# A nanobody against an Astrithrvirus peptidase C51 domain

The nanobody covered a patch of strands, with adjoining loops and helices, on the peptidase C51 domain-containing protein from Astrithrvirus. This surface offered exposed strand backbone, several isoleucines and a scattering of charged side chains.

Target sequence, possibly one domain of the protein: MMHDKAAEYIGINAERKRGLMNYYNENCARFVKPSRRYYIKDGDNWCAMFTSVIANMYGLSPDQFPYEVSVGEQVKLARQMGIYTANMELAKPDDLIIFDWQGVNGWPDHVGFIKEIKNGVITTIEGNYKGTVGGRIIAMNSKFINGVIRL

Starting nanobody: EVQLLESGGGLVQPGGSLRLSCAASGRTSSLAFRGWFRQAPGKGREFVATILLDSGSAYYGDSVKGRFTISRDNSKNTAYLQMNSLRAEDTAVYYCAALRRDGGHFNDAEDYNYWGQGTQVTVSS

The two are predicted to dock like this:
Amino acid sequence: MMHDKAAEYIGINAERKRGLMNYYNENCARFVKPSRRYYIKDGDNWCAMFTSVIANMYGLSPDQFPYEVSVGEQVKLARQMGIYTANMELAKPDDLIIFDWQGVNGWPDHVGFIKEIKNGVITTIEGNYKGTVGGRIIAMNSKFINGVIRL
Amino acid sequence: EVQLLESGGGLVQPGGSLRLSCAASGRTSSLAFRGWFRQAPGKGREFVATILLDSGSAYYGDSVKGRFTISRDNSKNTAYLQMNSLRAEDTAVYYCAALRRDGGHFNDAEDYNYWGQGTQVTVSS
């Protein structure tokens, strides 16, 4: 499962984080349309990059996964691909969970993998938590959940 | 209120093993995770391991993967940390902690709601 591979990175240091960024630039960025293609740098937010790296290591094609470095652009691409839904009842392990923590502009601002869903609670694995990979527990009905990208 | 009682610390030689226990009492039905964090002198609390009580899914800090195993026995409200292949850098005070089901990052000490008093683990020849 992709969420198991993502969990292997919990607590990585800055050197291993840069390794993931290098992997993205070498293996994933080429799948982004030339007009949107961006080579990620140290200091950038990297949660969407992390999902793209894990999906690429798992072997997903650009027809199956919305490769991107921006959460908002990743969601836009997922909508164009027909794989985005706000209906959390359809969420499954390995889907991407999309957050909007700020709530001010309605623009999604964070993304992670769903590890498991049990008793109305979601466990996630997320890149770019305090500079590393972490995970959280959150209620499925939380107002901070924008939706999921079904993979 | 939840109380956490730790046991099992001590002095051990490099390469040795220890098993920590953490018994919970009080209003434990609200808890999602039981975990351990450790603090060496002059450092912050480092994530060691945590376990989701409902499923038994376990998560480990990068420095202990493959050497430490967390488990739980829900009938006793107790979590266990088996520490193998201990190294000098594992020397620290180990704190049991519990995270409630209403949210938080399970690898972040700042999000944990309840804490034990800590037990010293010293790895020295």
């Amino acid at each position: 499962m992709m969420h198991d591979k993502a969990a292997e990175y919990i607590g990585i240091n800055a050197e291993r984080k840069r390794g993931l960024m290098n992997y993205y630039n070498e293996n994933c960025a080429r799948f982004v349309k030339p007009s949107r293609r961006y080579y990620i740098k140290d200091g950038d937010n990297w949660c969407a990059m992390f999902t793209s790296v894990i999906a690429n290591m798992y072997g997903l094609s650009p027809d199956q996964f919305p490769y991107e470095v921006s959460v908002g652009e990743q969601v836009k691409l997922a909508r164009q691909m027909g794989i985005y839904t706000a209906n959390m009842e359809l969420a499954k392990p390995d889907d991407l969970i999309i957050f909007d923590w700020q709530g001010v502009n309605g623009w999604p601002d964070h993304v992670g993998f769903i590890k498991e869903i049990k008793n109305g609670v979601i466990t996630t694995i997320e890149g770019n938590y305090k500079g590393t990979v972490g995970g959280r527990i959150i209620a499925m009905n939380s107002k901070f959940i924008n939706g999921v990208i079904r993979l | 209120e939840v109380q956490l009682l730790e046991s099992g610390g001590g002095l051990v030689q490099p390469g040795g093993s220890l098993r920590l226990s953490c018994a919970a009492s009080g209003r434990t039905s609200s808890l999602a995770f039981r975990g351990w964090f450790r603090q060496a002198p002059g450092k912050g609390r480092e994530f060691v391991a945590t376990i989701l009580l409902d499923s038994g899914s376990a998560y480990y800090g990068d420095s202990v993967k493959g050497r430490f195993t967390i488990s739980r026995d829900n009938s006793k409200n107790t979590a266990y940390l088996q520490m193998n292949s201990l190294r000098a850098e594992d020397t620290a005070v180990y704190y049991c902690a519990a995270l409630r089901r209403d949210g938080g990052h399970f690898n972040d000490a700042e999000d944990y709601n309840y804490w034990g008093q800590g037990t010293q683990v010293t790895v020295s020849s």

None of these binders was made or assayed, so all structures and binding effects are computed predictions. Numbering is sequential along each chain and follows no antibody scheme.

At the start, the binder's CDR3 paired with the backbone of target G135 and I137, and its D108 and E110 formed salt bridges with target K130. CDR2 covered target K115, E116, K118 and N119, while the framework reached target E8, I10 and R16. Each design was made by mutating the incumbent, the best binder so far, and was compared with it.

## The CDR3 strand and the CDR2 tip

The first design carried F106V and D111P in CDR3, and computed binding went down. Binder F106 had rested against target I10, T123, G135 and R136 while pairing with the G135 backbone. The nanobody now sat differently, with valine touching and pairing with target I137 instead. Proline lost the faint contact that D111 had with target Y129. Either the smaller side chain or the stiffer backbone could have caused the shift.

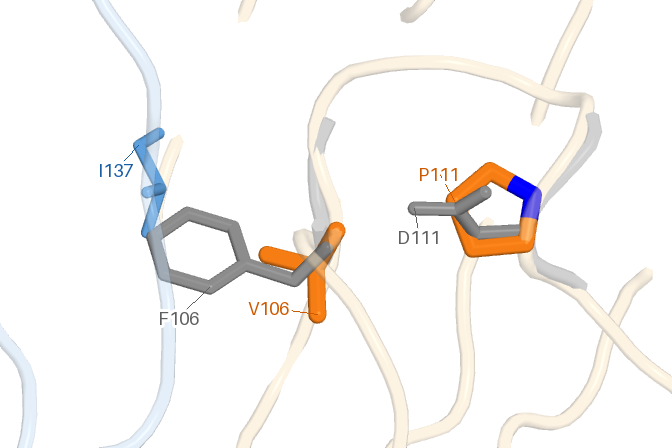
F106V and D111P near target I137, with the old binder laid onto the new pose, old side chains in gray, new ones in orange and target residues in blue. The close-ups each come from a single predicted structure, whose polar contacts are dashed; the text goes by what most predictions agree on, which may be fewer bonds.

With L52F and D54W in CDR2 and R101M in CDR3, the nanobody was more likely to bind, by the model. Leucine had touched only target E116, whereas phenylalanine also reached T123 and I137. Tryptophan gave up the aspartate's hydrogen bonds to target K118 and N119 but lay across both residues and V121. Methionine, like the arginine before it, only grazed the target. The larger rings plausibly buried more nonpolar surface, though no mutation was isolated. This design became the incumbent.

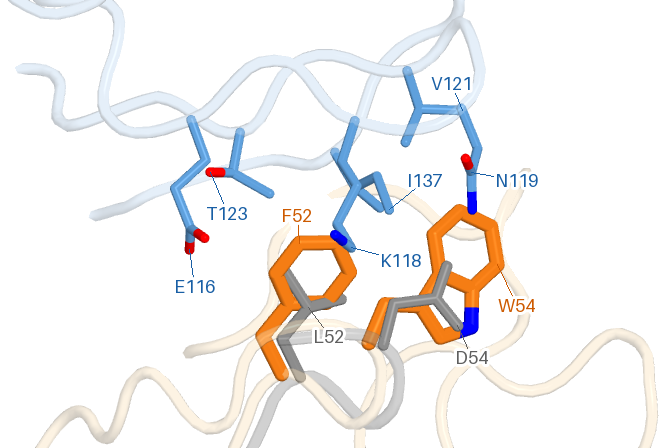
D54W and L52F beside target E116, K118, N119, V121, T123 and I137.

Next came W54D in CDR2 with H105Y in CDR3, and computed binding fell. Aspartate recovered the hydrogen bond to target N119 but left V121. Tyrosine kept the histidine's contacts with target Y129, G135 and R136 and added a hydrogen bond to E126, while binder F47 came away from target I10. The lost nonpolar contacts may have outweighed the new polar ones.

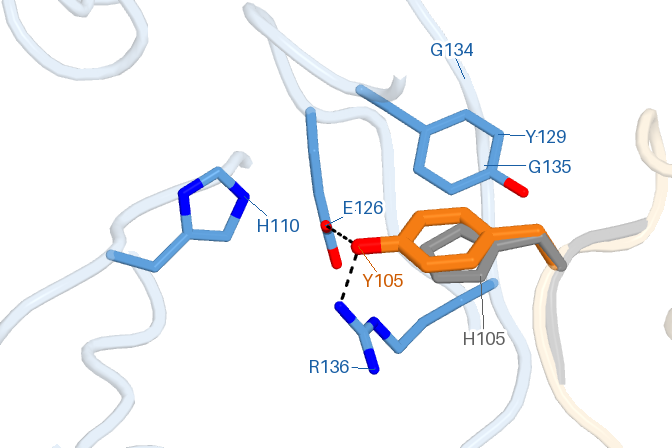
H105Y among target E126, Y129, G135 and R136.

## The aromatic contacts and their polar neighbors

Y59M in CDR2 and F106Y in CDR3 made the nanobody far less likely to bind, by the model. In the incumbent, binder Y59 lay against target A7, I10, K115 and I125, and binder F106 against target G135 and R136. The variant could not be placed reliably, so its contacts were unknown. Flexible methionine may have been a poor substitute for a flat ring.

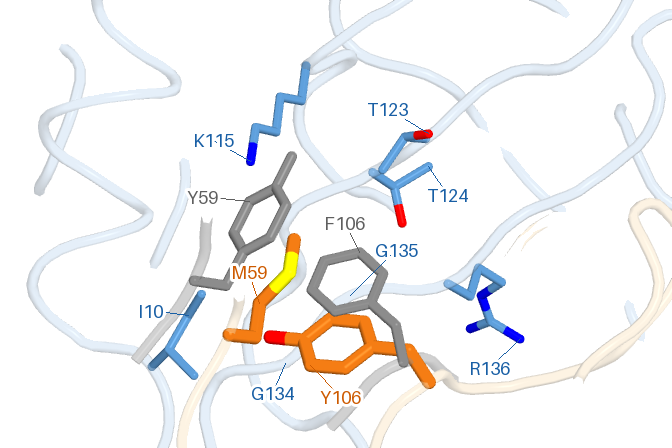
F106Y and Y59M with target I10, K115, T123, T124, G135 and R136.

When CDR3 received N107D and E110R, computed binding dropped sharply. Binder N107 had hydrogen-bonded to the backbone of target G135, and binder E110 had paired with target K130. No dependable complex emerged, but the chemistry suggested two problems: aspartate lacks asparagine's donor group, and arginine would put a positive charge beside the lysine.

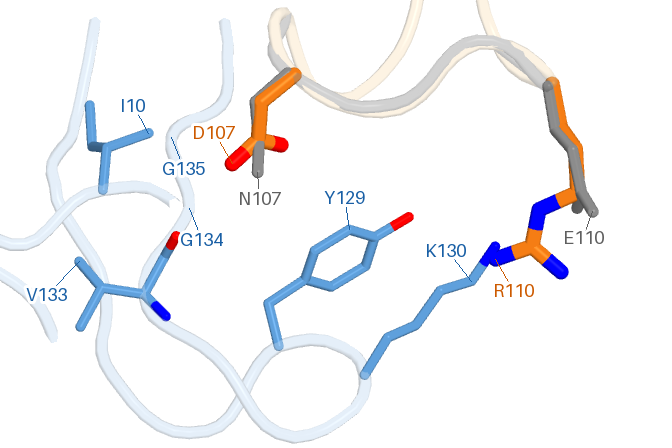
N107D and E110R, laid onto the earlier design's pose, near target Y129, K130, G134 and G135.

F106Y returned alongside D111E, also in CDR3, and computed binding went up. Tyrosine preserved the phenylalanine's contacts with target G135 and R136 and added a hydrogen bond to the backbone of target T124. Glutamate, like aspartate, only brushed target Y129. Elsewhere, binder Y59 gained a hydrogen bond to target T123, and binder D62 met target I10 and G11.

The added hydroxyl was an appealing explanation, although D111E could have contributed. The result also pointed to Y59M as the likelier problem in the earlier pair. Both F106Y and D111E passed into the new incumbent.

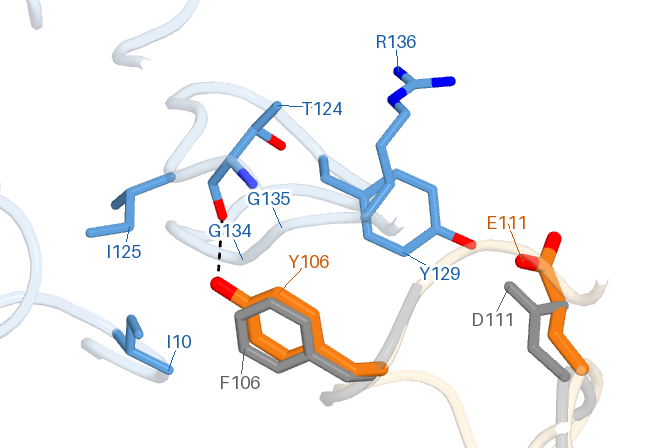
F106Y and D111E beside target T124, Y129, G135 and R136.

Pairing Y59M in CDR2 with M101R in CDR3 sent computed binding steeply down. Binder Y59 had touched target I10 and K115 and bonded to T123, whereas binder M101 had only skimmed target I137. The variant's placement was too uncertain to read, but a second large drop involving Y59M strengthened the suspicion that the ring mattered.

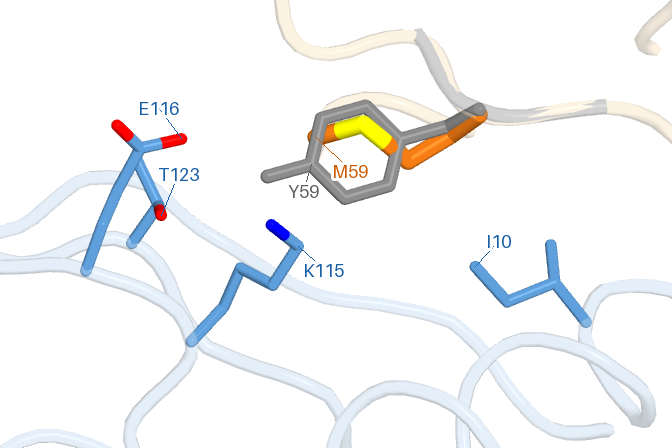
Y59M, laid onto the earlier design's pose, with target I10, K115, E116 and T123.

A design with Y59R in CDR2 and L99P in CDR3 was much less likely to bind, by the model. It had no trustworthy position on the target. Arginine would replace a ring resting on target I10 and K115 with a charge that the lysine could repel. Binder L99 had hardly touched target I137, but proline there might have distorted the loop.

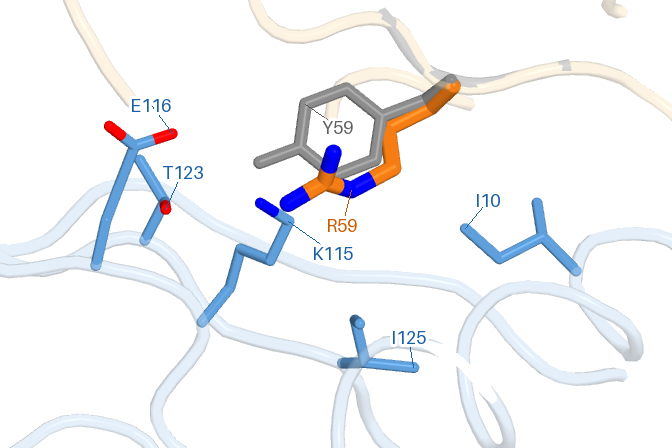
Y59R, laid onto the earlier design's pose, near target I10, K115, E116, T123 and I125.

Computed binding declined with Y59H in CDR2 and Y106F in CDR3. Histidine still touched target I10 and K115 but lacked the hydrogen bond to T123. Phenylalanine stayed on target G135 and R136 and reached I10, but lost the bond to T124. Binder D62 and K65 also shed contacts. Keeping both rings seemed to preserve the general fit, while one or both hydroxyls may have added to it.

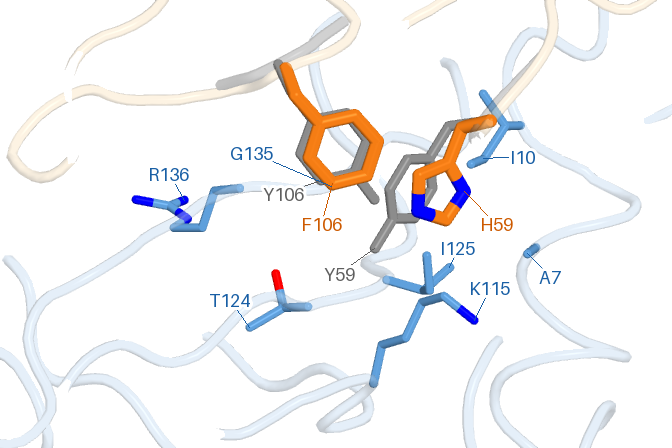
Y106F and Y59H among target I10, K115, T124, G135 and R136.

## The CDR1 and CDR2 side

A32V in CDR1 and S57R in CDR2 left the nanobody far less likely to bind, by the model. Binder A32 had been at the fringe of target I137, and binder S57 had hydrogen-bonded to target E116. Arginine might seem a natural partner for that glutamate, yet no reliable arrangement was found. Crowding by either larger side chain was possible, with no contacts to confirm it.

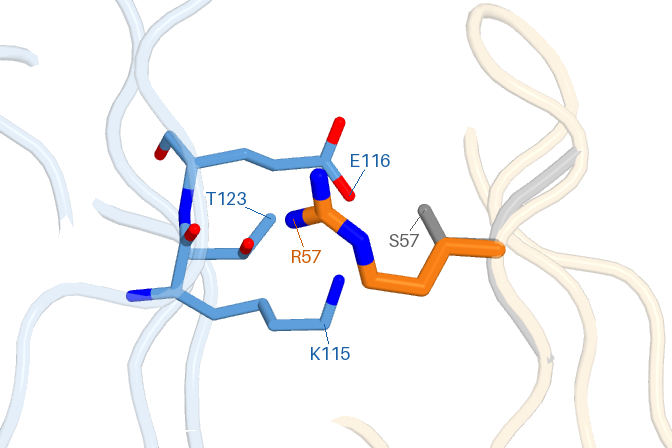
S57R, laid onto the earlier design's pose, beside target K115, E116 and T123.

W54D in CDR2 and M101R in CDR3 restored two starting residues, and computed binding rose. Aspartate gave up the tryptophan's contact with target V121, stayed against K118 and hydrogen-bonded to N119. Arginine traded a marginal contact with target I137 for a hydrogen bond to the N119 backbone. Binder F52 now reached target V121, perhaps covering for the tryptophan.

This became the incumbent. Since W54D had fared worse alongside H105Y, its partner mutation appeared to matter. Of the earlier three-mutation gain, only L52F remained.

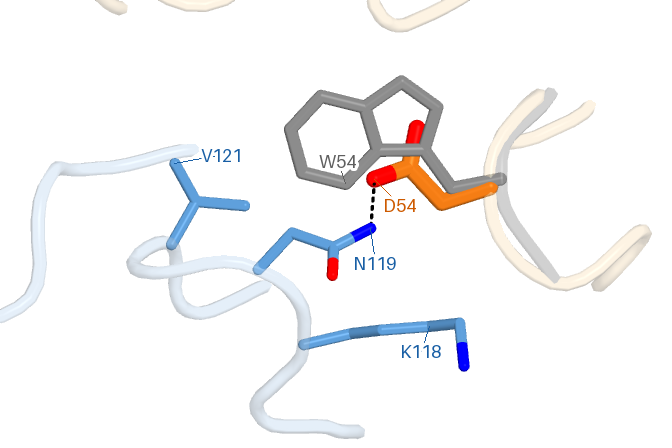
W54D with target K118, N119 and V121.

After F33V in CDR1 and Y59F in CDR2, computed binding went far down. Valine kept the phenylalanine's contact with target I137 but lost T123, and binder F52 came away from target E116 and V121. The new F59 still lay on target I10 and K115 and added A7 and I125. The losses therefore pointed toward F33V, perhaps because that ring supported F52, though Y59F was not cleared.

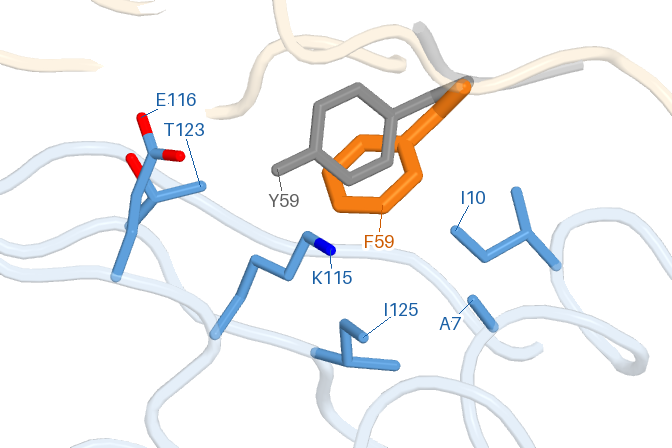
Y59F among target A7, I10, K115, T123 and I125.

## CDR3 along the target strand

The combination of R34M in CDR1 with H105R and Y106F in CDR3 was less likely to bind, by the model. Neither residue at binder position 34 made steady contact. Arginine at 105 still touched target Y129 and R136, but lost the histidine's hydrogen bond to R136 and brought positive charge close to both K130 and R136. Phenylalanine again lacked the bond to target T124. Repulsion and the missing hydrogen bonds could each have contributed.

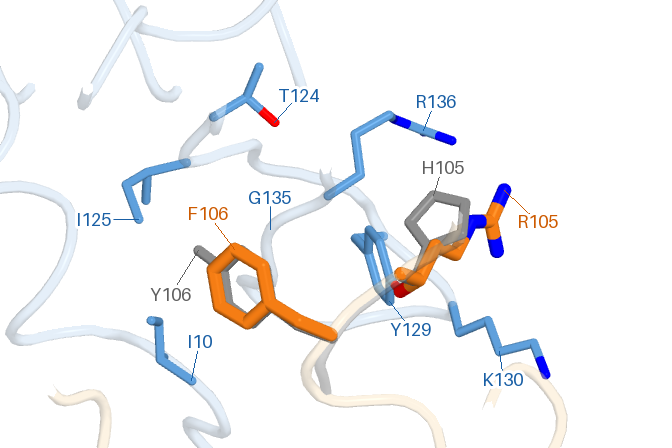
Y106F and H105R near target T124, Y129, K130, G135 and R136.

D54S in CDR2 with H105Y in CDR3 brought a large fall in computed binding. Serine remained against target K118 but lost the aspartate's bond to N119. Tyrosine again added a bond to target E126, and binder F47 again left target I10, while binder D62 lost target G11 and I12. Both H105Y designs thus gave up framework contact, suggesting that the larger ring altered how the nanobody sat.

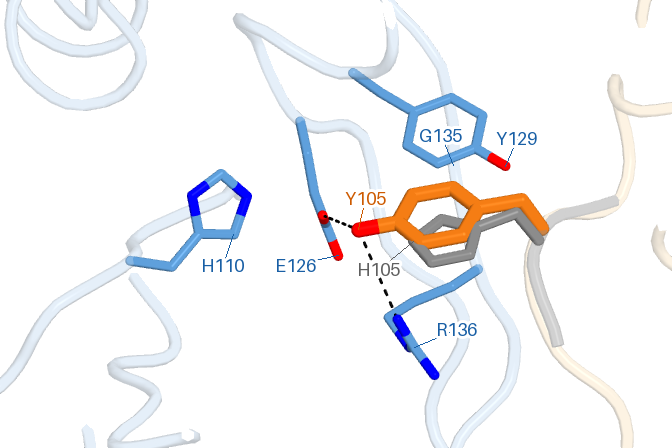
H105Y beside target H110, E126, Y129, G135 and R136.

With F33W in CDR1 and G104D and E110R in CDR3, the model judged the nanobody much less likely to bind. Binder F33 had touched target T123 and I137, binder G104 had paired with the I137 backbone, and binder E110 had bridged to target K130. The variant gave no credible complex. Extra bulk, a side chain in place of glycine and a charge reversal were all possible causes.

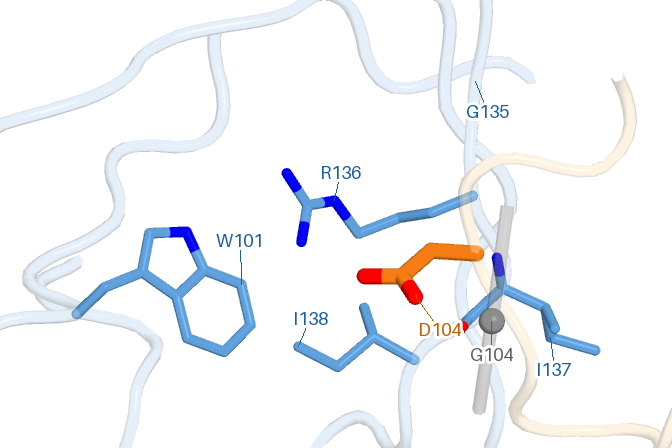
G104D, laid onto the earlier design's pose, near target W101, G135, R136, I137 and I138.

F33W in CDR1 was also tried with Y106R in CDR3, and computed binding dropped heavily. The new contacts could not be established. Tryptophan may have overfilled the space that binder F33 occupied beside target T123 and I137. Arginine removed the tyrosine that bonded to target T124 and would have set a positive charge against target R136.

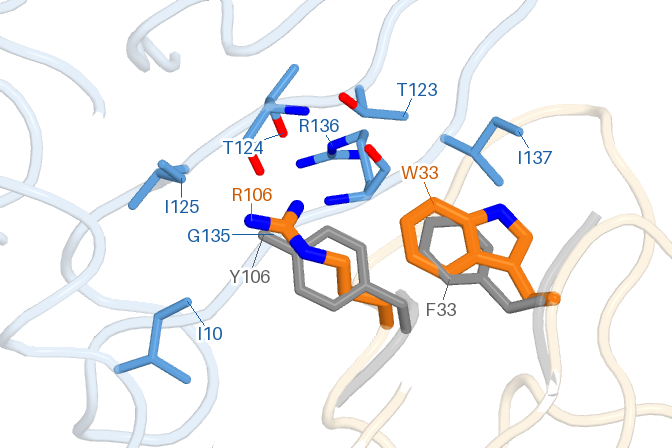
Y106R and F33W, laid onto the earlier design's pose, with target T123, T124, G135, R136 and I137.

## The whole interface

The best design overall was the incumbent left by W54D and M101R. It differed from the start by L52F, F106Y and D111E and was far more likely to bind, by the model. Its interface was predicted with confidence and included a hydrogen bond from binder E111 to target Y129.

Final nanobody: EVQLLESGGGLVQPGGSLRLSCAASGRTSSLAFRGWFRQAPGKGREFVATIFLDSGSAYYGDSVKGRFTISRDNSKNTAYLQMNSLRAEDTAVYYCAALRRDGGHYNDAEEYNYWGQGTQVTVSS

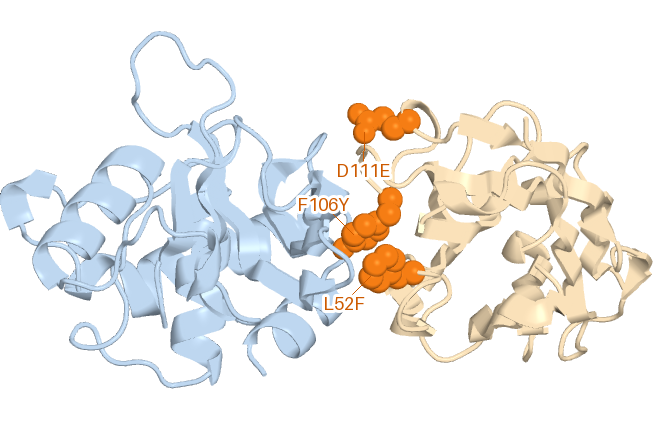
The whole final complex, with the target in pale blue, the binder in pale orange and side chains that differ from the start as orange spheres.

The predictions favored a binder built around aromatic side chains: phenylalanines at 33 and 52 over target T123 and I137, tyrosine at 59 against target I10 and K115, and tyrosine at 106 reaching the backbone of target T124. In CDR3, they favored keeping G104 and Y106 paired with the target strand, H105 and N107 as compact polar neighbors, and acidic D108 and E110 beside target K130. Small serines at binder 55 and 57 suited target E116, while binder D54 and R101 suited target N119.

Because mutations always came in groups, the warnings were inferences. The predictions disfavored designs that removed the rings at binder 33, 59 or 106, enlarged 33, 57, 104 or 105, put proline into CDR3, or placed arginine near target K115, K130 or R136.